Side-chain replacements in a minibinder against Bacteroidota MerP

A phenylalanine at the end of a helix is the most distinctive residue of this site on the MerP protein from Bacteroidota. It is the site's only aromatic side chain, and its helix also presents a methionine and several acidic residues. The binder is a helical protein of 93 residues. All structures and binding effects described here are computed, and confirming them would take experiments.

Target sequence: MKTLAITITLSLFFGVTAWAQLEPIKVSDGYQVEIKTSAVCEMCKEALEQDLTFEKGVKSVNLDVDTKVLTIVYNNKKTDPTTLRKRVTLVGYHADTLQRDSEAYENLPLCCKDGAHQDDND

Starting binder sequence: SEEALREARELEKLKERKLKELRAKVDKFIKEGKEDEAGLATREEVKKMLMKYFKLIEKNAKRPKIKKMLMAQMLEMFRRARKMREEVVAANN

Predicted structure:
């Protein structure tokens, strides 16, 4: 009885950490979601932030260019993480496991595309 | 080149005109209690101008000074649009 209960508890603890990045968390003025993106530069930051800022229910948006994580605070009665991830793809970037929209990506300038800041010397 | 500089100045003039028109439209929508329409109008106009800036930046990819100038103009447009968004959010609260 006690040995079996300990084993089950450890397994549940191990599995819970796998989902932490995908679930929204409650914050003081709404819900917060973190979305991993394919953004690479400050122009990417502005393109994403400006588009997402005007999505219905969005209260604040911040892209950390170094980590590529887009943090959104939103009203869960007006929008949801699935809608927000889809919107990110329509700007032209991957959103967690969701693939970017090809047409939107092609319309981005070269400095916002994969490999734009690679040095060609190698 | 002088042609690239002329194109950049023409786009900046267009940006200024469109942002002025947008400002007036947003103010009217907010006053009428049409906050969703104000947000949509802002996103649509910013997207149109962004596409124009993206195309010109790519055309000038090998001209670092022109590219830097265009990026600065585009970032200023975003700053002004963000200020309008703050007003829309305040009107909804």

The binder faces the target with its second and third helices. Every replacement is in the binder, and each mutant is made from, and compared with, the best design so far, initially the starting sequence. Replacements are carried forward only where stated.

Arg43→Glu + Leu75→Ile gives a large predicted loss. On the binder's second helix, Arg43 lies against target Phe54 and forms salt bridges with target Asp51 and Glu55, while Leu75, on the third helix, touches target Glu46. The mutant cannot be placed reliably on the target. A glutamate facing acidic residues would plausibly be repelled, although the isoleucine may also contribute.

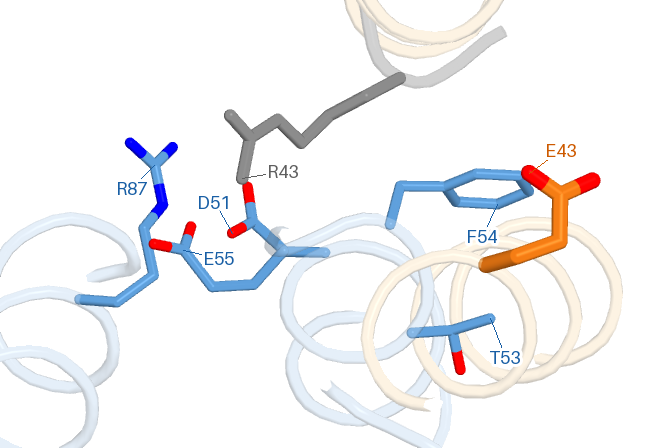
Arg43→Glu laid onto the earlier pose, with the old side chain gray, the new one orange and target Asp51, Phe54, Glu55 and Arg87 blue. The close-ups each come from a single predicted structure, whose polar contacts are dashed; the text goes by what most predictions agree on, which may be fewer bonds.

Leu75→Ala + Arg85→Asp leads to a predicted loss. Binder Arg85 normally rests on target Thr53 and Phe54 and hydrogen-bonds to the backbone of target Val58. Aspartate is much shorter and cannot donate such a bond, and alanine offers target Glu46 less surface than leucine. Either could matter, as the mutant has no well-defined binding position.

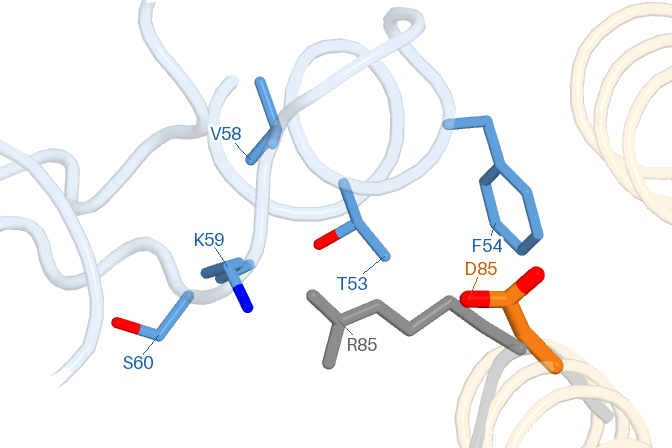
Arg85→Asp laid onto the earlier pose, near target Thr53, Phe54 and Val58.

Leu56→Gln leaves predicted binding about the same. Neither side chain at this second-helix position keeps a contact with the target, which probably explains why a polar amide can stand in for a hydrophobic group. Binder Glu58 settles against target Pro109, without evident benefit.

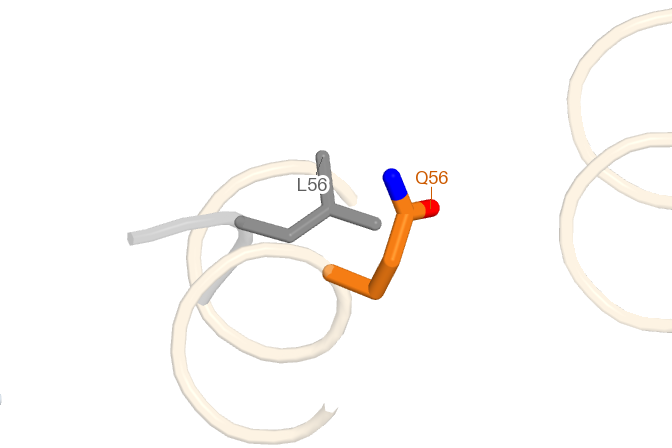
Leu56→Gln, with no target residue near enough to be drawn.

With Arg43→His + Arg82→Ser, the predicted loss is large. Binder Arg82, on the third helix, pairs with target Glu46 and Glu49, so both replacements remove positive charges that face acidic residues. Histidine is mostly neutral and serine is short, making them unlikely to preserve those salt bridges. The mutant's placement is uncertain, and the two effects cannot be separated here.

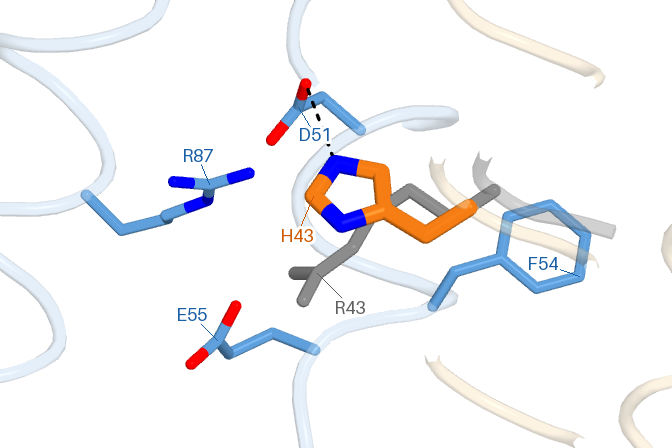
Arg43→His beside target Asp51, Phe54, Glu55 and Arg87.

Glu58→Arg produces a predicted loss. The original glutamate, on the second helix, only grazes the target loop residue Pro109 and its neighbour Leu110, and no dependable complex emerges with arginine. Such marginal contacts do not explain the result, though the added bulk or reversed charge may be unsuitable at this edge of the interface.

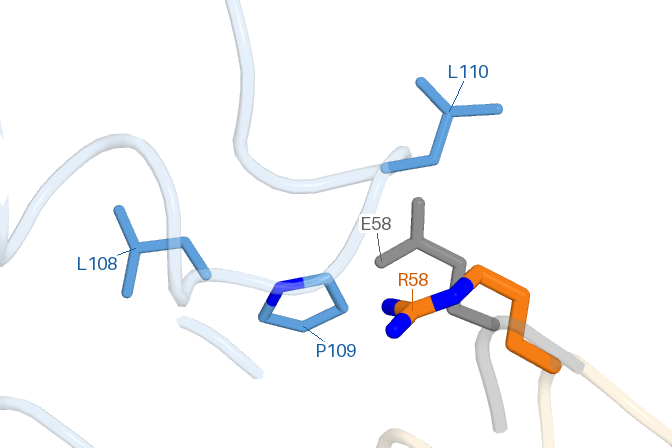
Glu58→Arg near target Leu108, Pro109 and Leu110.

Thr42→Ile + Arg82→Lys makes no appreciable difference to the prediction. Isoleucine, on the second helix, leans on target Phe54 as threonine does, and binder Glu58 gains contact with target Pro109. Lysine retains the positive charge but not the salt bridges to target Glu46 and Glu49. Those bridges may be dispensable, or the isoleucine may offset their removal.

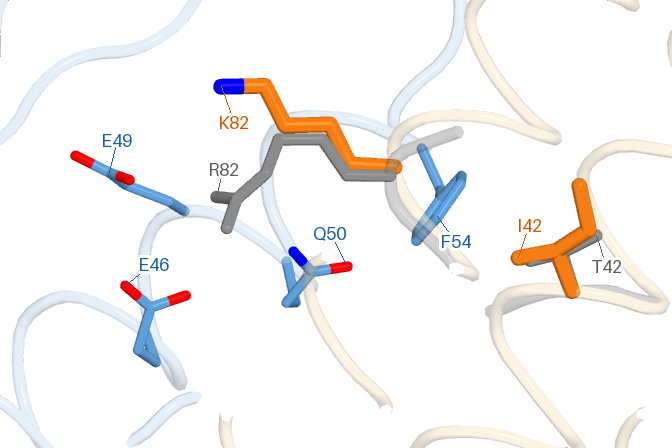
Thr42→Ile + Arg82→Lys with target Glu46, Glu49, Gln50 and Phe54.

Arg82→Thr is also predicted to be neutral. Threonine gives up the same salt bridges and only brushes target Gln50 and Phe54. This single replacement suggests that the bridges add little, as is common for ion pairs that compete with water. It also makes histidine the likelier cause of the predicted loss with Arg43→His + Arg82→Ser.

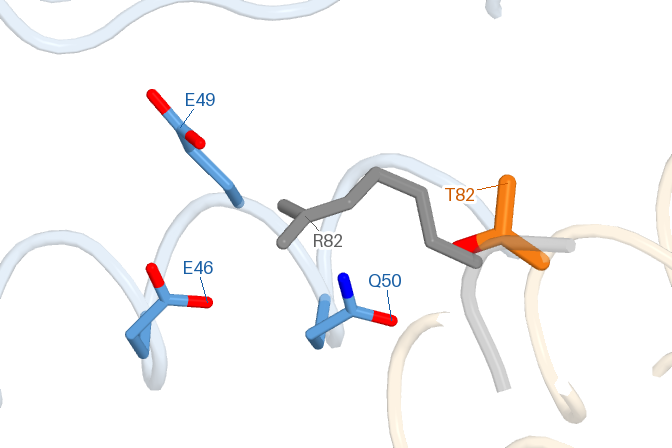
Arg82→Thr near target Glu46, Glu49 and Gln50.

Arg43→Trp + Lys67→Ile results in a predicted loss. Binder Lys67, on the third helix, has no lasting target contact, so position 43 is the more probable cause. Tryptophan might offer surface to target Phe54, but it has no charge to pair with target Asp51 or Glu55. The modelled complex is too uncertain to show where its ring goes.

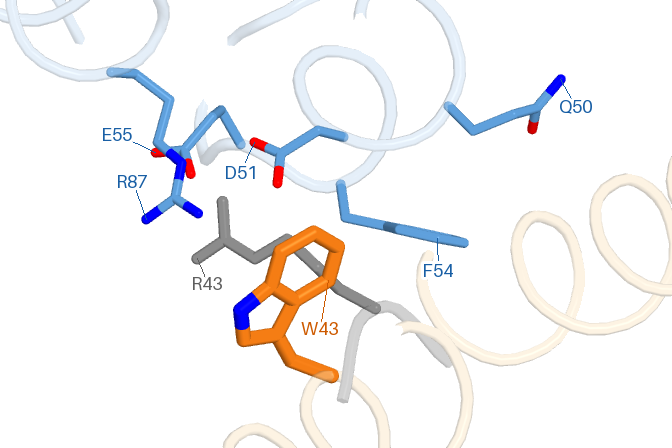
Arg43→Trp among target Gln50, Asp51, Phe54, Glu55 and Arg87.

For Phe54→His + Phe78→Gln, the prediction is a loss. The binder's own Phe54, on the second helix, sits against target Met43 and Pro109, while its Phe78, on the third, lies along target Glu46 and Gln50. The mutant has no convincing bound arrangement. Exchanging both rings for smaller polar groups probably weakens nonpolar packing, although the share of each is unknown.

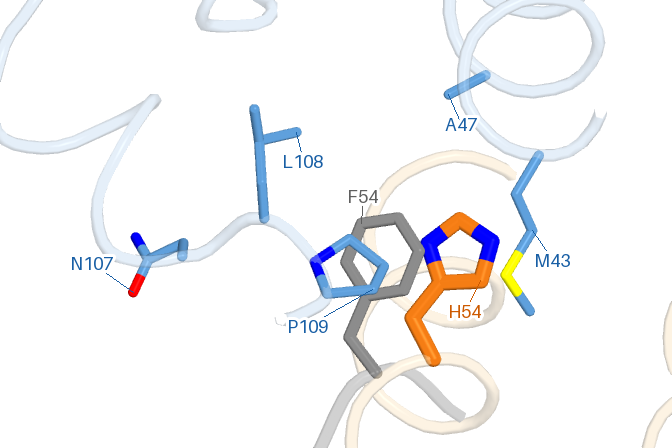
Binder Phe54→His near target Met43, Ala47, Asn107 and Pro109.

Leu50→Phe + Ala81→Leu brings neither a predicted gain nor a loss. On the second helix, Leu50 touches target Ala47, whereas phenylalanine meets target Gln50. Position 81, on the third helix, remains barely within reach of the target, and binder Val46 comes against target Phe54. The extra hydrophobic bulk seems to redistribute the packing without improving it.

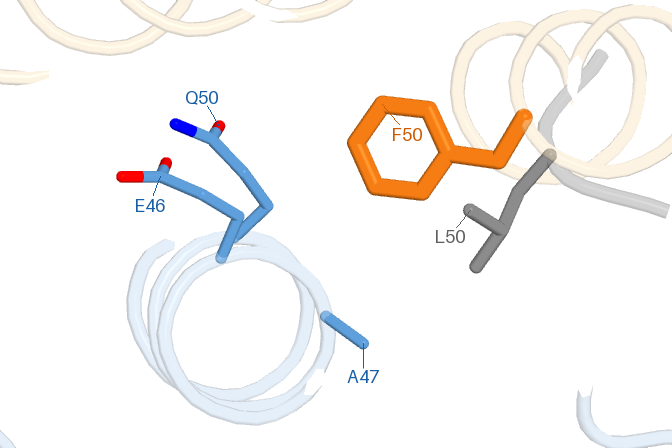
Leu50→Phe beside target Glu46, Ala47 and Gln50.

After Arg17→Lys + Met71→Phe, predicted binding is essentially unchanged. Position 17 lies on the first helix, and neither residue there engages the target steadily. On the third helix, phenylalanine takes over the contact of binder Met71 with target Met43, which appears to accept either hydrophobic partner.

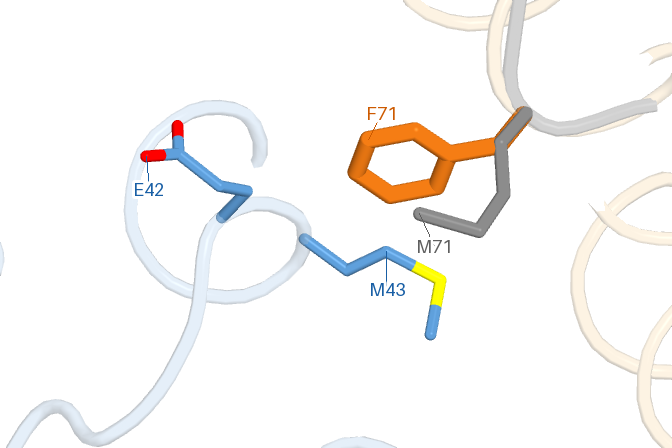
Met71→Phe near target Glu42 and Met43, with the old binder laid onto the new pose.

Arg43→Ile causes a large predicted loss. Isoleucine lacks the reach and charge with which arginine meets target Asp51, Phe54 and Glu55, and the binder no longer has a clear docking position. This mutant isolates position 43, where the glutamate, histidine and tryptophan mutants also fare poorly. Arginine's combination of a long aliphatic stem and a positive tip evidently suits this spot, despite the like charge of target Arg87 nearby.

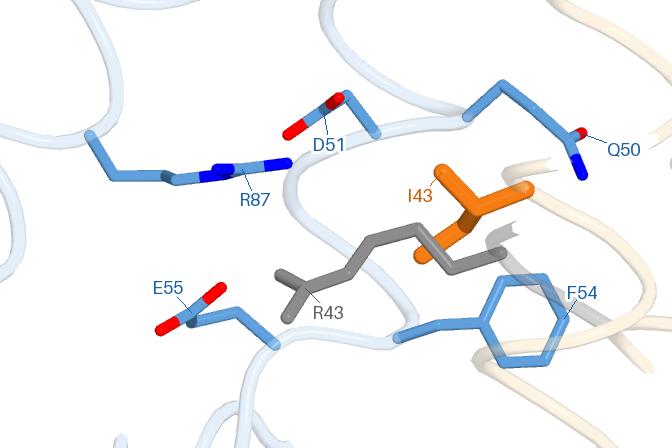
Arg43→Ile with target Gln50, Asp51, Phe54, Glu55 and Arg87.

Ala81→Trp + Arg85→Glu carries a large predicted loss. Binder Ala81 lies just at the edge of target Gln50 and Phe54, where tryptophan could be crowded. Glutamate cannot reproduce the hydrogen bond from binder Arg85 to the target backbone, and it brings negative charge toward an acidic helix. Both explanations are tentative without a trustworthy model of the complex, though the result agrees with that of the mutant containing Arg85→Asp.

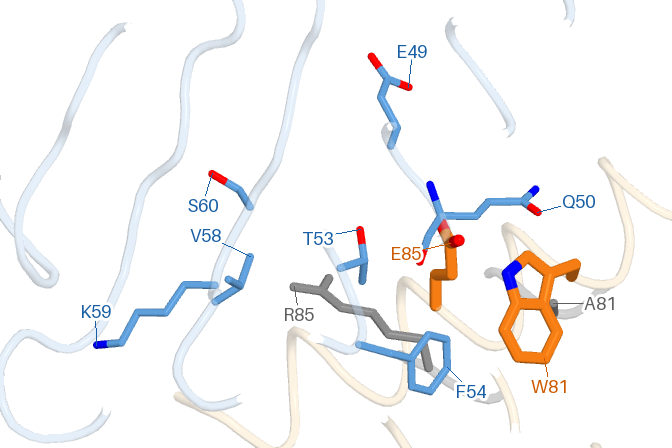
Ala81→Trp + Arg85→Glu near target Gln50, Thr53, Phe54 and Val58.

Thr42→Leu + Leu75→Arg yields a large predicted gain and becomes the best design so far, so both replacements are carried forward. Where binder Leu75 merely touches target Glu46, arginine forms salt bridges with target Glu42 and Glu46. Binder Leu42 keeps the contact with target Phe54, now through a larger and wholly nonpolar side chain.

The surrounding interface shifts as well. Binder Val46 gains contact with target Phe54, binder Leu50 with target Gln50, and binder Phe54 with target Ala47. Meanwhile, binder Phe78 leaves target Glu46, and binder Arg85 stops packing against target Thr53. Better charge matching at position 75 and better coverage of the aromatic ring at position 42 are both plausible causes, but neither replacement is tested alone.

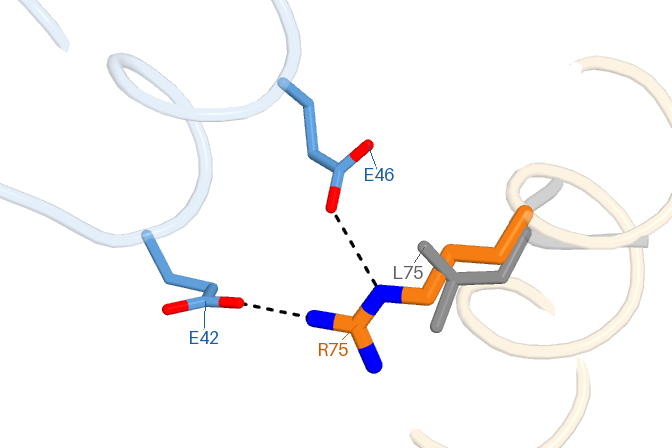
Leu75→Arg with target Glu42 and Glu46, the old binder laid onto the new pose.

Arg82→Lys, in this background, gives a predicted gain and is retained. In the parent design, Arg82 now rests on target Thr53 instead of pairing with the glutamates. Lysine keeps that contact, while binder Arg85 loses a hydrogen bond to the backbone of target Thr53. These contacts do not account for the improvement. The same replacement belongs to an earlier neutral mutant, so its effect may depend on the rest of the interface.

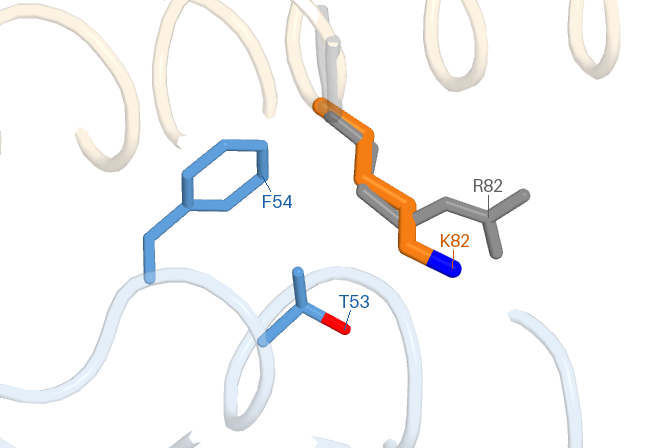
Arg82→Lys beside target Thr53 and Phe54.

Phe78→Trp incurs a large predicted loss. Both rings lie against target Gln50, Thr53 and Phe54. Binder Lys82 loses its contact with target Thr53, but binder Arg43 regains a salt bridge to target Asp51, and binder Arg85 recovers its bond to the target Thr53 backbone. The contacts thus offer no clear explanation. The larger indole may fit poorly at the centre of the interface, and the added polar interactions do not make up the difference.

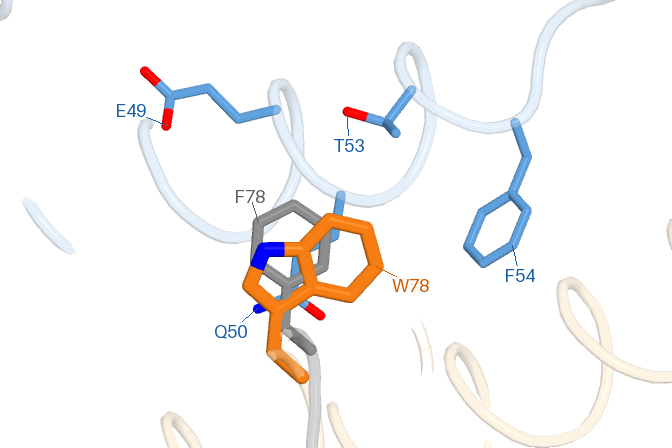
Phe78→Trp with target Glu49, Gln50, Thr53 and Phe54.

Gly39→Leu + Leu50→Arg produces a predicted gain, and both replacements are kept. On the second helix, Gly39 hardly reaches target Phe54, whereas leucine supplies a side chain that lies against target Lys56 in the adjoining loop. Arginine preserves the contact of binder Leu50 with target Gln50, adds a hydrogen bond to it and also touches target Ala47. Binder Arg85 trades a backbone hydrogen bond at target Glu55 for one at target Thr53. Extra packing at the loop and a polar partner for the glutamine could each help, and their effects are not separated.

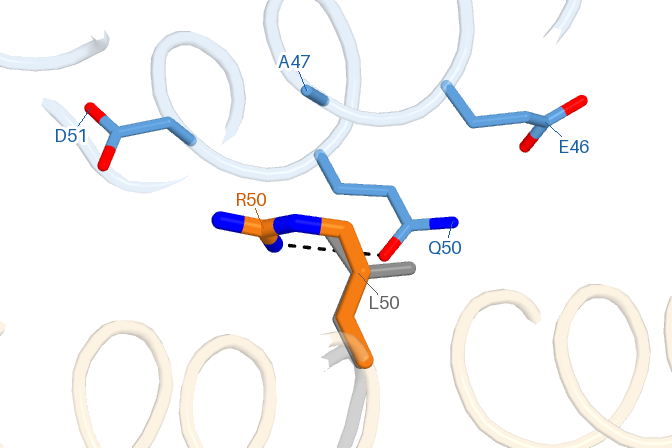
Leu50→Arg near target Glu46, Ala47, Gln50 and Asp51.

The best design overall carries Gly39→Leu + Thr42→Leu + Leu50→Arg + Leu75→Arg + Arg82→Lys. It shows a large predicted gain over the starting binder, and its interface is modelled with confidence.

Final binder sequence: SEEALREARELEKLKERKLKELRAKVDKFIKEGKEDEALLALREEVKKMRMKYFKLIEKNAKRPKIKKMLMAQMREMFRRAKKMREEVVAANN

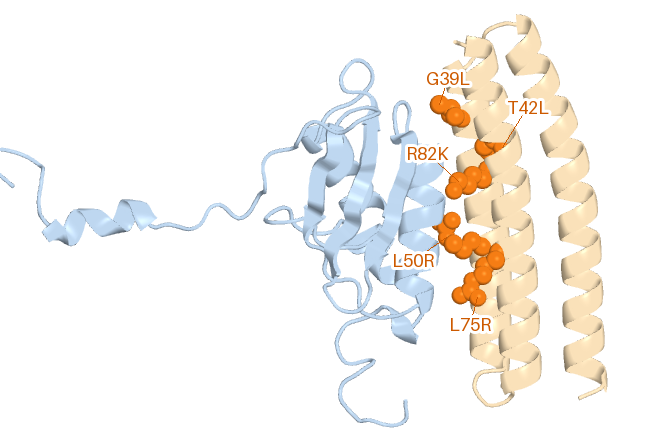
The whole final complex, with the target pale blue, the binder pale orange and side chains that differ from the start as orange spheres.

The predictions favor a binder that surrounds target Phe54 with nonpolar surface and meets the acidic residues at both ends of its helix with arginines. Binder Leu42, Val46, Phe78 and Ala81 gather around the ring, together with Arg43 and Arg85. Single replacements give direct support to arginine at position 43, which pairs with target Glu55, and to phenylalanine over tryptophan at position 78. Binder Arg75, facing target Glu42 and Glu46, is favored jointly with Leu42. Likewise, binder Arg50, hydrogen-bonded to target Gln50, is favored jointly with Leu39 against target Lys56.

Toward the edges, the predictions favor a hydrophobic ring at binder position 54 against target Met43 and Pro109, a long hydrogen-bond donor at 85 for the target backbone, and lysine at 82 once Leu42 and Arg75 are present. Binder positions 17, 56 and 71 appear tolerant of the replacements tried. The changes to avoid are removing Arg43, enlarging Phe78 to tryptophan and placing arginine at 58, along with, on the evidence of paired replacements only, acidic residues at 85 and polar side chains in place of the rings at 54 and 78.